A binder to this site must cover exposed aliphatic side chains while accommodating the charged groups, amides and bare glycine backbone that lie among them. The surface, formed by helices and adjoining loops, belongs to a Terrabacteria group response regulator with a CheY-like receiver domain and a winged-helix DNA-binding domain. The binder was a 122-residue nanobody, numbered sequentially along its chain. Computation, not experiment, underlay every structure and every reported effect on binding.

Target sequence: MNQNSAKILVIEDEKEIRENLEDLLSDKYQVLVASGGREGLEIALRELPDIVLCDVTMAGVTGHNVLTGLRSNPTTANIPFIFLTARVSKDDMRLGMELGADDYLTKPFTRKELLSAITARLKRFERI

Starting nanobody, the initial working design: EVQLVESGGGLVQPGRSLTLSCAASGFTSNFSYMGWYRQAPGKQRELVAAIDRVYPMYADSVKGRFTISRDNAKNSIYLQMNSLRPEDTALYYCALLIAVTTGGRSRLEEYWGQGTQVTVSS

Predicted starting complex, target first:
């Protein structure tokens, strides 16, 4: 059975950014969206996306909480995870990588930068 | 059965401190997110502070005054509330969010305590 497109979960609490990411990605991928960390974690557990793009800063369940939730559950522990952030300090980057994030994208980013990061992580995940 | 047991509420003067406690039992999960929400009369319930097994978060209105901590062995959380203000007056609820796996499928389940009253009055 051929899989025609990977499933991407976008977790972003700002509506305009979330919609722009969905529009940008929908011609190549099946896009799931969540407006907050709790909803994002719930969808990831249920739908088992091929990759997660997640804003770091959200009220309530934060991006770091989402990552720790996914890594602590065997069914989601290996899902590629990319943080999206408006600003990345070296300390924030180290913390995210120590928690098991696969990459960081600093806003603003181009369509090419976003697609390159996604493609690189999907190819790594698909290795046997 | 999942149970949440809250304690520590009371009446205090502005500027004083209280510690709330919540013990959770009756579940097994690799993910558990526990926290405190509060509801003042006529207002919606709002998050105060929460913590997974590793990282805390705080509402902006309480940063620097409140500290959440967790004893993972006891599945208990504690909210140290310093420099209390009249606007902190509310019914404080403990909440638990866990991931539950059944038949290879996972979902989130949410549980709430009965609430403990905190009253800050001059």
């Amino acid at each position: 059975m051929n899989q025609n497109s990977a499933k991407i979960l976008v977790i972003e609490d700002e509506k305009e950014i979330r919609e722009n990411l969905e529009d940008l990605l929908s011609d190549k991928y099946q896009v799931l969206v969540a407006s907050g960390g709790r909803e994002g974690l719930e969808i990831a557990l249920r739908e088992l996306p091929d990759i997660v793009l997640c804003d770091v800063t959200m009220a309530g369940v934060t991006g770091h909480n989402v990552l720790t939730g996914l890594r602590s559950n065997p069914t989601t522990a290996n899902i590629p995870f990319i943080f999206l952030t408006a600003r990345v300090s070296k300390d924030d980057m180290r913390l995210g990588m120590e928690l098991g994030a696969d990459d960081y994208l600093t806003k603003p980013f181009t369509r090419k930068e976003l697609l390159s990061a996604i493609t690189a992580r999907l190819k790594r995940f698909e290795r046997i | 059965e999942v149970q949440l047991v809250e304690s520590g509420g009371g009446l205090v003067q502005p500027g004083r401190s209280l510690t709330l406690s919540c013990a959770a039992s009756g579940f097994t999960s690799n993910f558990s997110y526990m926290g405190w929400y509060r509801q003042a009369p006529g207002k919606q319930r709002e998050l105060v502070a929460a913590i997974d097994r590793v990282y805390p978060m705080y509402a902006d209105s309480v940063k620097g005054r409140f500290t959440i901590s967790r004893d993972n062995a006891k599945n208990s959380i504690y909210l140290q509330m310093n420099s209390l203000r009249p606007e902190d007056t509310a019914l404080y609820y403990c909440a638990l969010l866990i991931a539950v796996t059944t038949g290879g499928r996972s979902r989130l389940e949410e549980y709430w305590g009965q609430g403990t009253q905190v009253t800050v009055s001059s």

## Round 1: p.Asp52Val

Binder Asp52, in CDR2, hydrogen-bonded to target Asn65 and Thr68. The binder was modified through p.Asp52Val, and its predicted affinity fell sharply. No reliable pose emerged, and the change was dropped. Valine probably left this polar patch without a hydrogen-bonding partner.

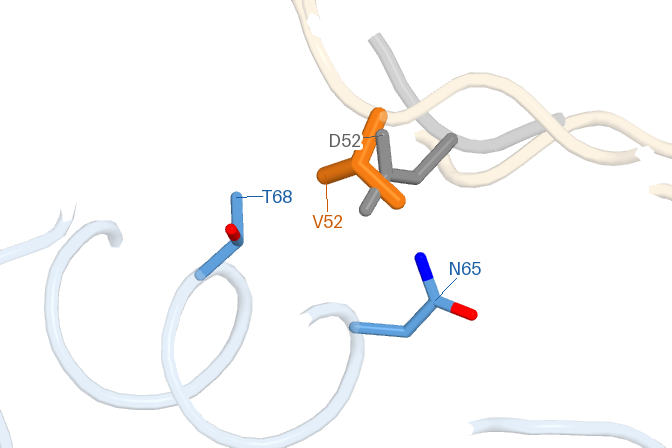
Close-up of p.Asp52Val with target Asn65 and Thr68, showing the old side chain in gray, the new in orange and target residues in blue. In every panel, a dashed line is a polar contact in that particular model; the text counts only contacts that most of the models share.

## Round 2: p.Asn30Arg

In CDR1, Asn30 rested against target Ser72 and hydrogen-bonded to its backbone. Modelled binding under p.Asn30Arg was severely impaired. The variant could not be placed with confidence, and Asn30 stayed. A long, cationic side chain may have been hard to accommodate here.

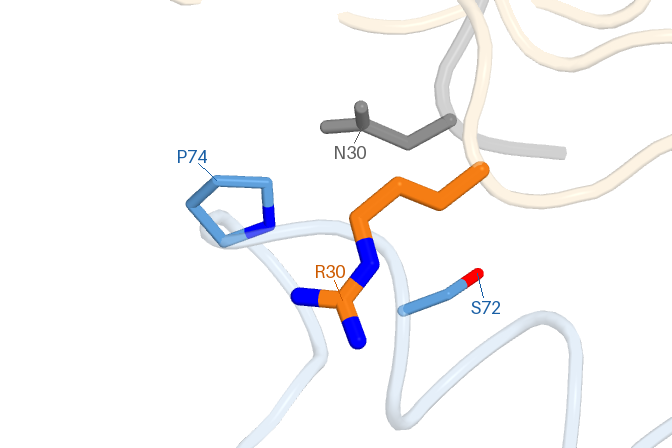
The p.Asn30Arg change beside target Ser72 and Pro74.

## Round 3: p.Tyr55Leu

Tyr55 of CDR2 lay against target Leu95. Once p.Tyr55Leu was in the sequence, expected affinity was much lower. The pose was uncertain, and tyrosine was retained. Hydrophobicity alone seemed insufficient, perhaps because leucine lacks the ring's reach and flat face.

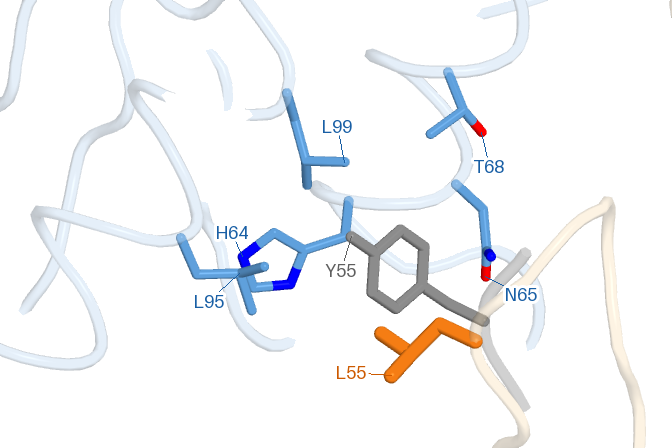
The p.Tyr55Leu variant laid onto the earlier pose, with target His64, Asn65, Thr68, Leu95 and Leu99.

## Round 4: p.Tyr33Leu and p.Met57Ser

Tyr33 of CDR1 hydrogen-bonded to the backbone of target Gly60 and Val61 and contacted Val61 and Asn65, while Met57 of CDR2 covered target Gly60. The binder was modified through p.Tyr33Leu and p.Met57Ser, and its predicted affinity rose substantially. This variant became the working design.

Leu33 kept the packing against target Val61 and Asn65 without the hydrogen bonds, and Ser57 only grazed target Gly60 and Thr62. Smaller side chains may have let this target loop settle more comfortably, although neither change could be credited alone.

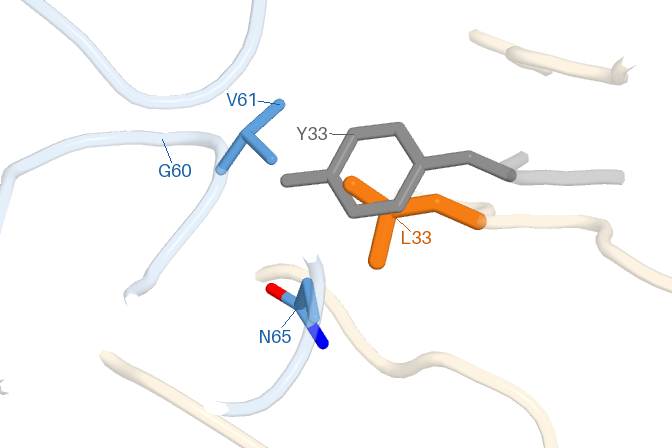
The p.Tyr33Leu change with target Gly60, Val61 and Asn65.

## Round 5: p.Phe31His and p.Leu97Glu

Phe31 of CDR1 contacted target Leu41 and Gly69, and Leu97 of CDR3 leaned on target Arg38. Computed binding under p.Phe31His with p.Leu97Glu was greatly impaired. No dependable pose was found, and neither change was kept. Added polarity at these packing positions plausibly carried a desolvation cost, but their contributions were not separated.

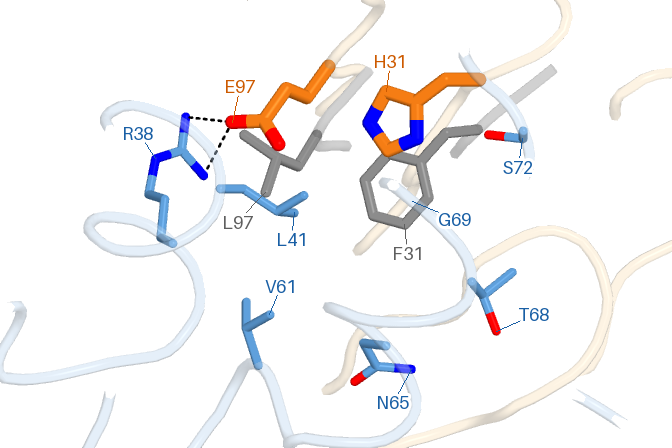
The p.Phe31His and p.Leu97Glu changes amid target residues including Arg38, Leu41 and Gly69.

## Round 6: p.Leu108His

Leu108 of CDR3 sat against target Leu41, Glu42 and Leu45, along one helix face. Once p.Leu108His was present, predicted affinity was far lower. The complex was poorly defined, and leucine stayed. A rigid, polar imidazole was probably a poor match for the target's leucines.

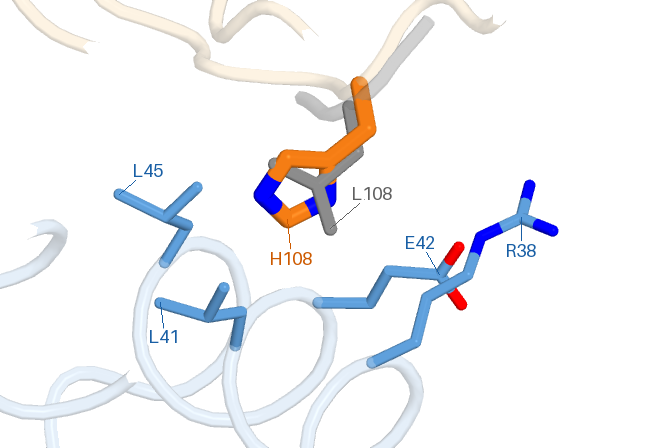
The p.Leu108His change with target Arg38, Leu41, Glu42 and Leu45.

## Round 7: p.Leu108Arg

The same binder leucine, resting on target Leu41, Glu42 and Leu45, was replaced through p.Leu108Arg, and modelled affinity fell steeply. No trustworthy pose resulted, and the change was discarded. Any attraction to target Glu42 apparently failed to offset the loss of compact nonpolar packing, and nearby target Arg38 may have repelled the new charge.

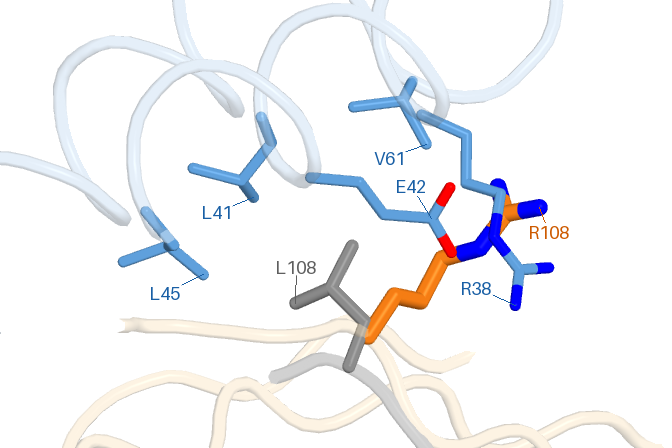
The p.Leu108Arg variant laid onto the earlier pose, with target Arg38, Leu41, Glu42, Leu45 and Val61.

## Round 8: p.Leu33Phe and p.Leu97Asp

Binder Leu33 contacted target Val61 and Asn65, and binder Leu97 contacted target Arg38. Predicted binding under p.Leu33Phe with p.Leu97Asp was strongly impaired. New contacts could not be assigned reliably, and both leucines remained. Renewed aromatic bulk at 33, a short carboxylate at 97, or both could have been responsible.

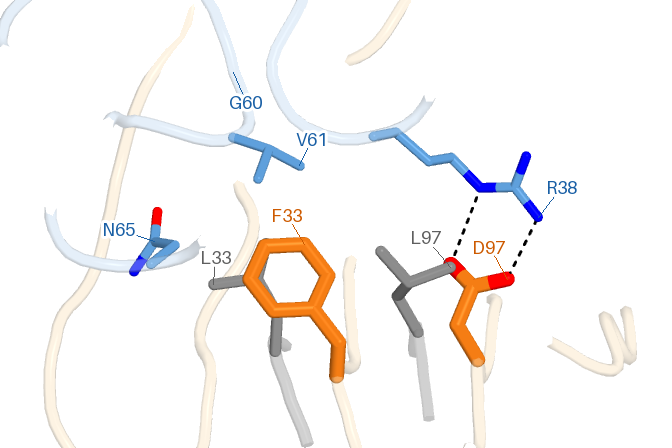
The p.Leu33Phe and p.Leu97Asp changes with target Arg38, Gly60, Val61 and Asn65.

## Round 9: p.Thr102Val

Thr102 of CDR3 had no persistent contact with the target. Once p.Thr102Val was in the sequence, expected affinity was essentially unchanged. Valine likewise found no steady partner, which probably explained why exchanging a hydroxyl for a methyl mattered little. The working design kept threonine.

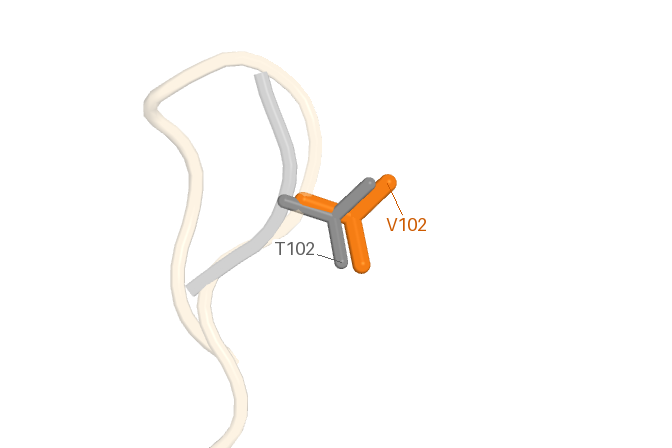
The p.Thr102Val change, with no target residue near enough to be drawn.

## Round 10: p.Ala50His

Ala50 of CDR2 did not consistently touch the target. The binder was modified through p.Ala50His, and its computed affinity held roughly steady. His50 lay against target Gly60 and hydrogen-bonded to that residue's backbone and to Asn65, while binder Leu33 lost contact with target Val61. Gains and losses may have cancelled, and the change was not adopted.

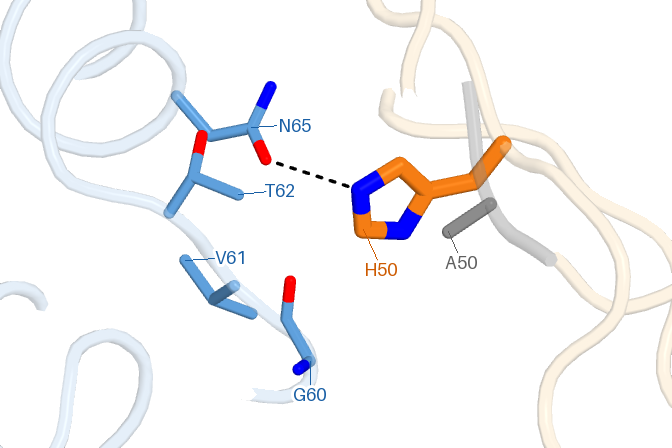
The p.Ala50His change with target Gly60, Val61, Thr62 and Asn65.

## Round 11: p.Ala99Ile

Ala99 of CDR3 also lacked a stable target contact. Predicted binding under p.Ala99Ile was improved, and the change entered the working design. Ile99 reached target Leu45 and Gly69, although binder Asp52 lost its hydrogen bond to target Thr68. The branched side chain probably filled nonpolar space that alanine had left open.

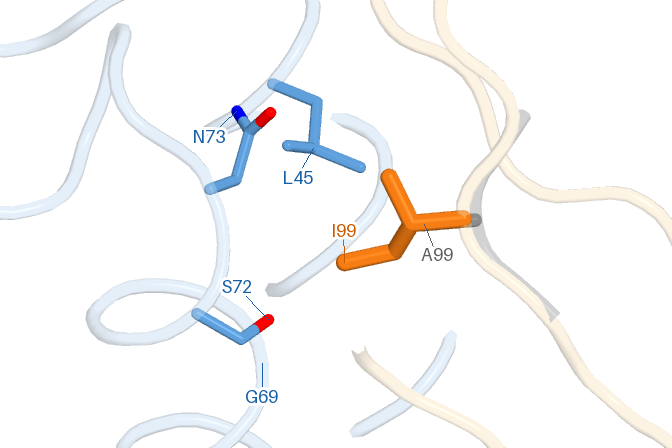
The p.Ala99Ile change with target Leu45, Gly69, Ser72 and Asn73.

## Round 12: p.Leu108Trp

Binder Leu108 now contacted target Arg38 as well as Leu41, Glu42 and Leu45. Once p.Leu108Trp was present, modelled affinity was much lower, so leucine was retained.

Trp108 met target Arg38 and Leu41 and hydrogen-bonded to the Arg38 backbone, but the pose shifted. Binder Asp52 gained packing and a hydrogen bond with target Thr68, and binder Tyr55 reached target Leu99. Meanwhile, binder Phe31, Leu33 and Leu47 lost target Thr68, Val61 and Gly60, respectively. The indole seemed too large to fit without disturbing distant contacts.

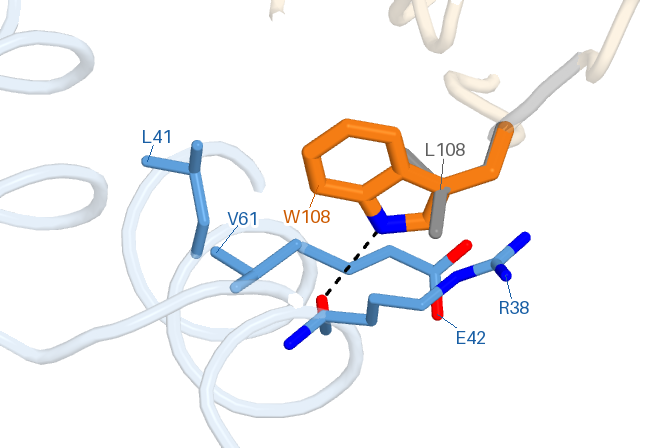
The p.Leu108Trp change with target Arg38, Leu41, Glu42 and Val61, the old binder laid onto the new pose.

## Round 13: p.Arg107Tyr

Arg107 of CDR3 only brushed target Leu45. The binder was modified through p.Arg107Tyr, and its predicted affinity stayed about level. Tyrosine made the same glancing contact, suggesting a peripheral position where neither charge nor aromaticity mattered much. Arginine remained.

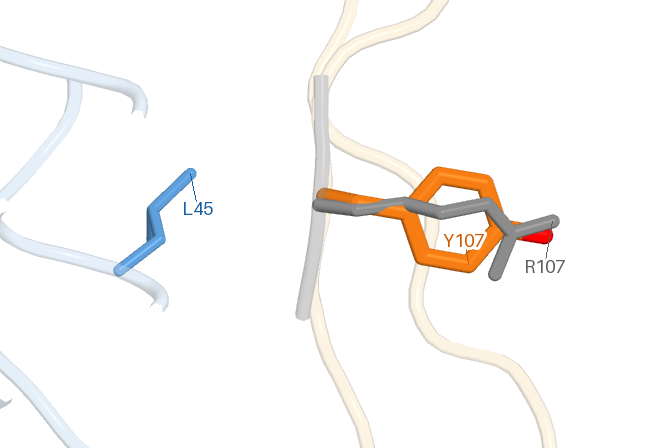
The p.Arg107Tyr change beside target Leu45.

## Round 14: p.Leu33Ile and p.Tyr55Lys

Binder Leu33 lay against target Val61 and Asn65, and binder Tyr55 against target Leu95. Computed binding under p.Leu33Ile with p.Tyr55Lys was impaired, and the pair was set aside. Ile33 kept the same partners, whereas Lys55 merely skimmed target Asp92 and Leu95. Lost aromatic packing was a plausible cause, consistent with round 3, but an effect of isoleucine could not be excluded.

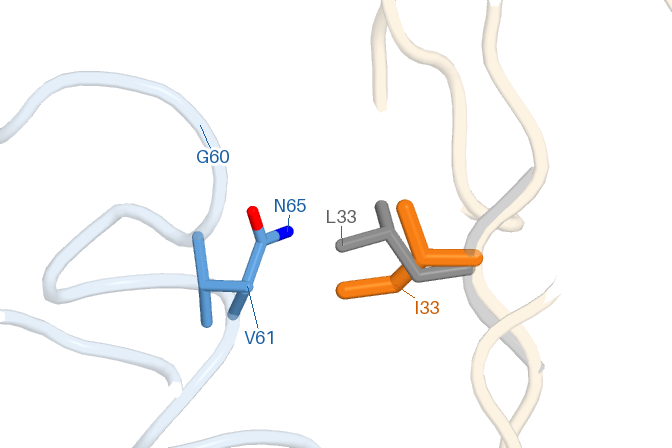
The p.Leu33Ile change with target Gly60, Val61 and Asn65.

## Round 15: p.Asn30Pro

Binder Asn30 still touched target Ser72 and hydrogen-bonded to its backbone. Once p.Asn30Pro was in the sequence, expected affinity was about the same, and the change was not carried forward. Proline preserved the packing without the hydrogen bond. That bond thus appeared dispensable, pointing to arginine's size or charge as the difficulty in round 2.

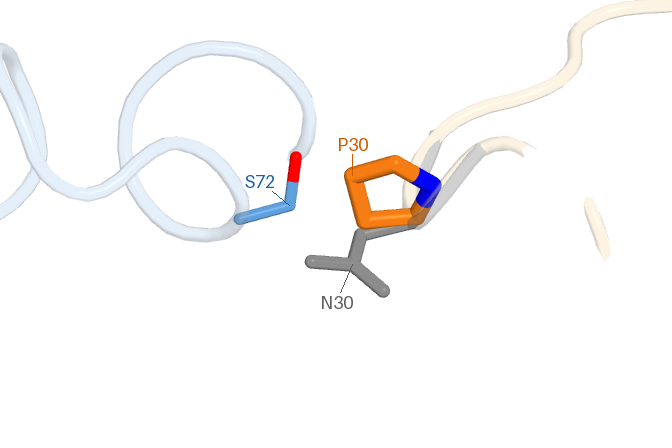
The p.Asn30Pro change beside target Ser72.

## Round 16: p.Leu97Glu and p.Leu108Trp

Binder Leu97 and Leu108 both contacted target Arg38, and the latter also covered target Leu41, Glu42 and Leu45. The binder was modified through p.Leu97Glu and p.Leu108Trp, and its predicted affinity fell sharply. Neither change was kept.

Glu97 formed a salt bridge with target Arg38, while Trp108 hydrogen-bonded to that residue's backbone and contacted target Arg38, Leu41, Glu42 and Val61. Binder Asn30 gained a backbone hydrogen bond to target Ser72, and binder Asp52 re-engaged target Thr68. However, binder Leu33, Leu47 and Ile99 lost target Asn65, Gly60 and Gly69, respectively. New polar contacts apparently did not repay the disrupted packing. Tryptophan alone had been strongly unfavorable, so glutamate's own effect remained unresolved.

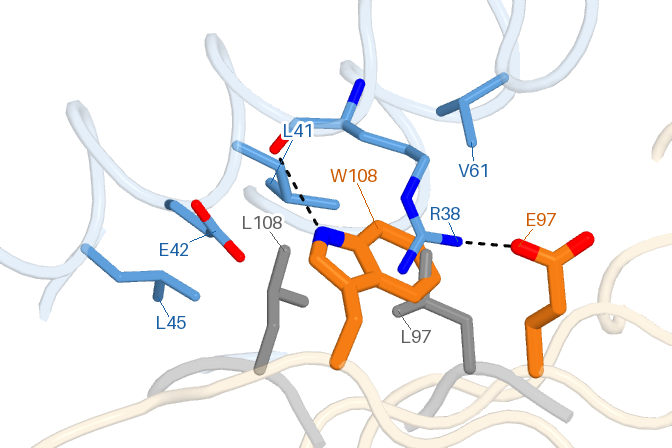
The p.Leu97Glu and p.Leu108Trp changes with target Arg38, Leu41, Glu42, Leu45 and Val61.

## Final design and site preferences

The best design came from round 11 and carried p.Tyr33Leu, p.Met57Ser and p.Ala99Ile. Its interface was confidently modelled, and its predicted binding was far better than that of the starting nanobody.

Final sequence: EVQLVESGGGLVQPGRSLTLSCAASGFTSNFSLMGWYRQAPGKQRELVAAIDRVYPSYADSVKGRFTISRDNAKNSIYLQMNSLRPEDTALYYCALLIIVTTGGRSRLEEYWGQGTQVTVSS

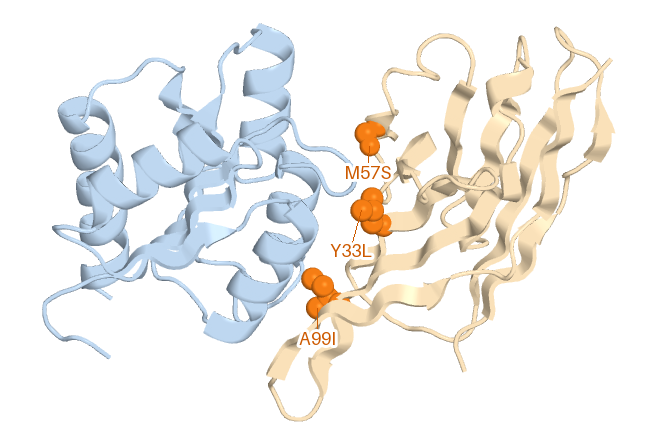
The whole final complex, with the target in pale blue, the binder in pale orange and side chains differing from the start as orange spheres.

The predictions favored nonpolar coverage of the target helix bearing Arg38, Leu41 and Leu45, supplied by binder Phe31, Leu97, Ile99 and Leu108. They also favored a hydrogen-bonding Asp52 opposite target Asn65, an aromatic Tyr55 against target Leu95 and, as a pair, the smaller Leu33 and Ser57 beside the target's Gly60 loop. Binder Leu47 in the framework touched target Gly60, Ser106 hydrogen-bonded to target Asn73, and Glu110 formed a salt bridge with target Arg38, although none was varied.

Binder positions 50, 102 and 107 tolerated the replacements tried, as position 30 did proline. The predictions disfavored arginine at 30, valine at 52, loss of the ring at 55, and polar, charged or oversized residues at 108. Acids at 97 fared poorly but appeared only alongside other changes. Overall, they favored well-fitted nonpolar side chains around a retained polar anchor over extra hydrogen bonds or salt bridges gained at the expense of packing.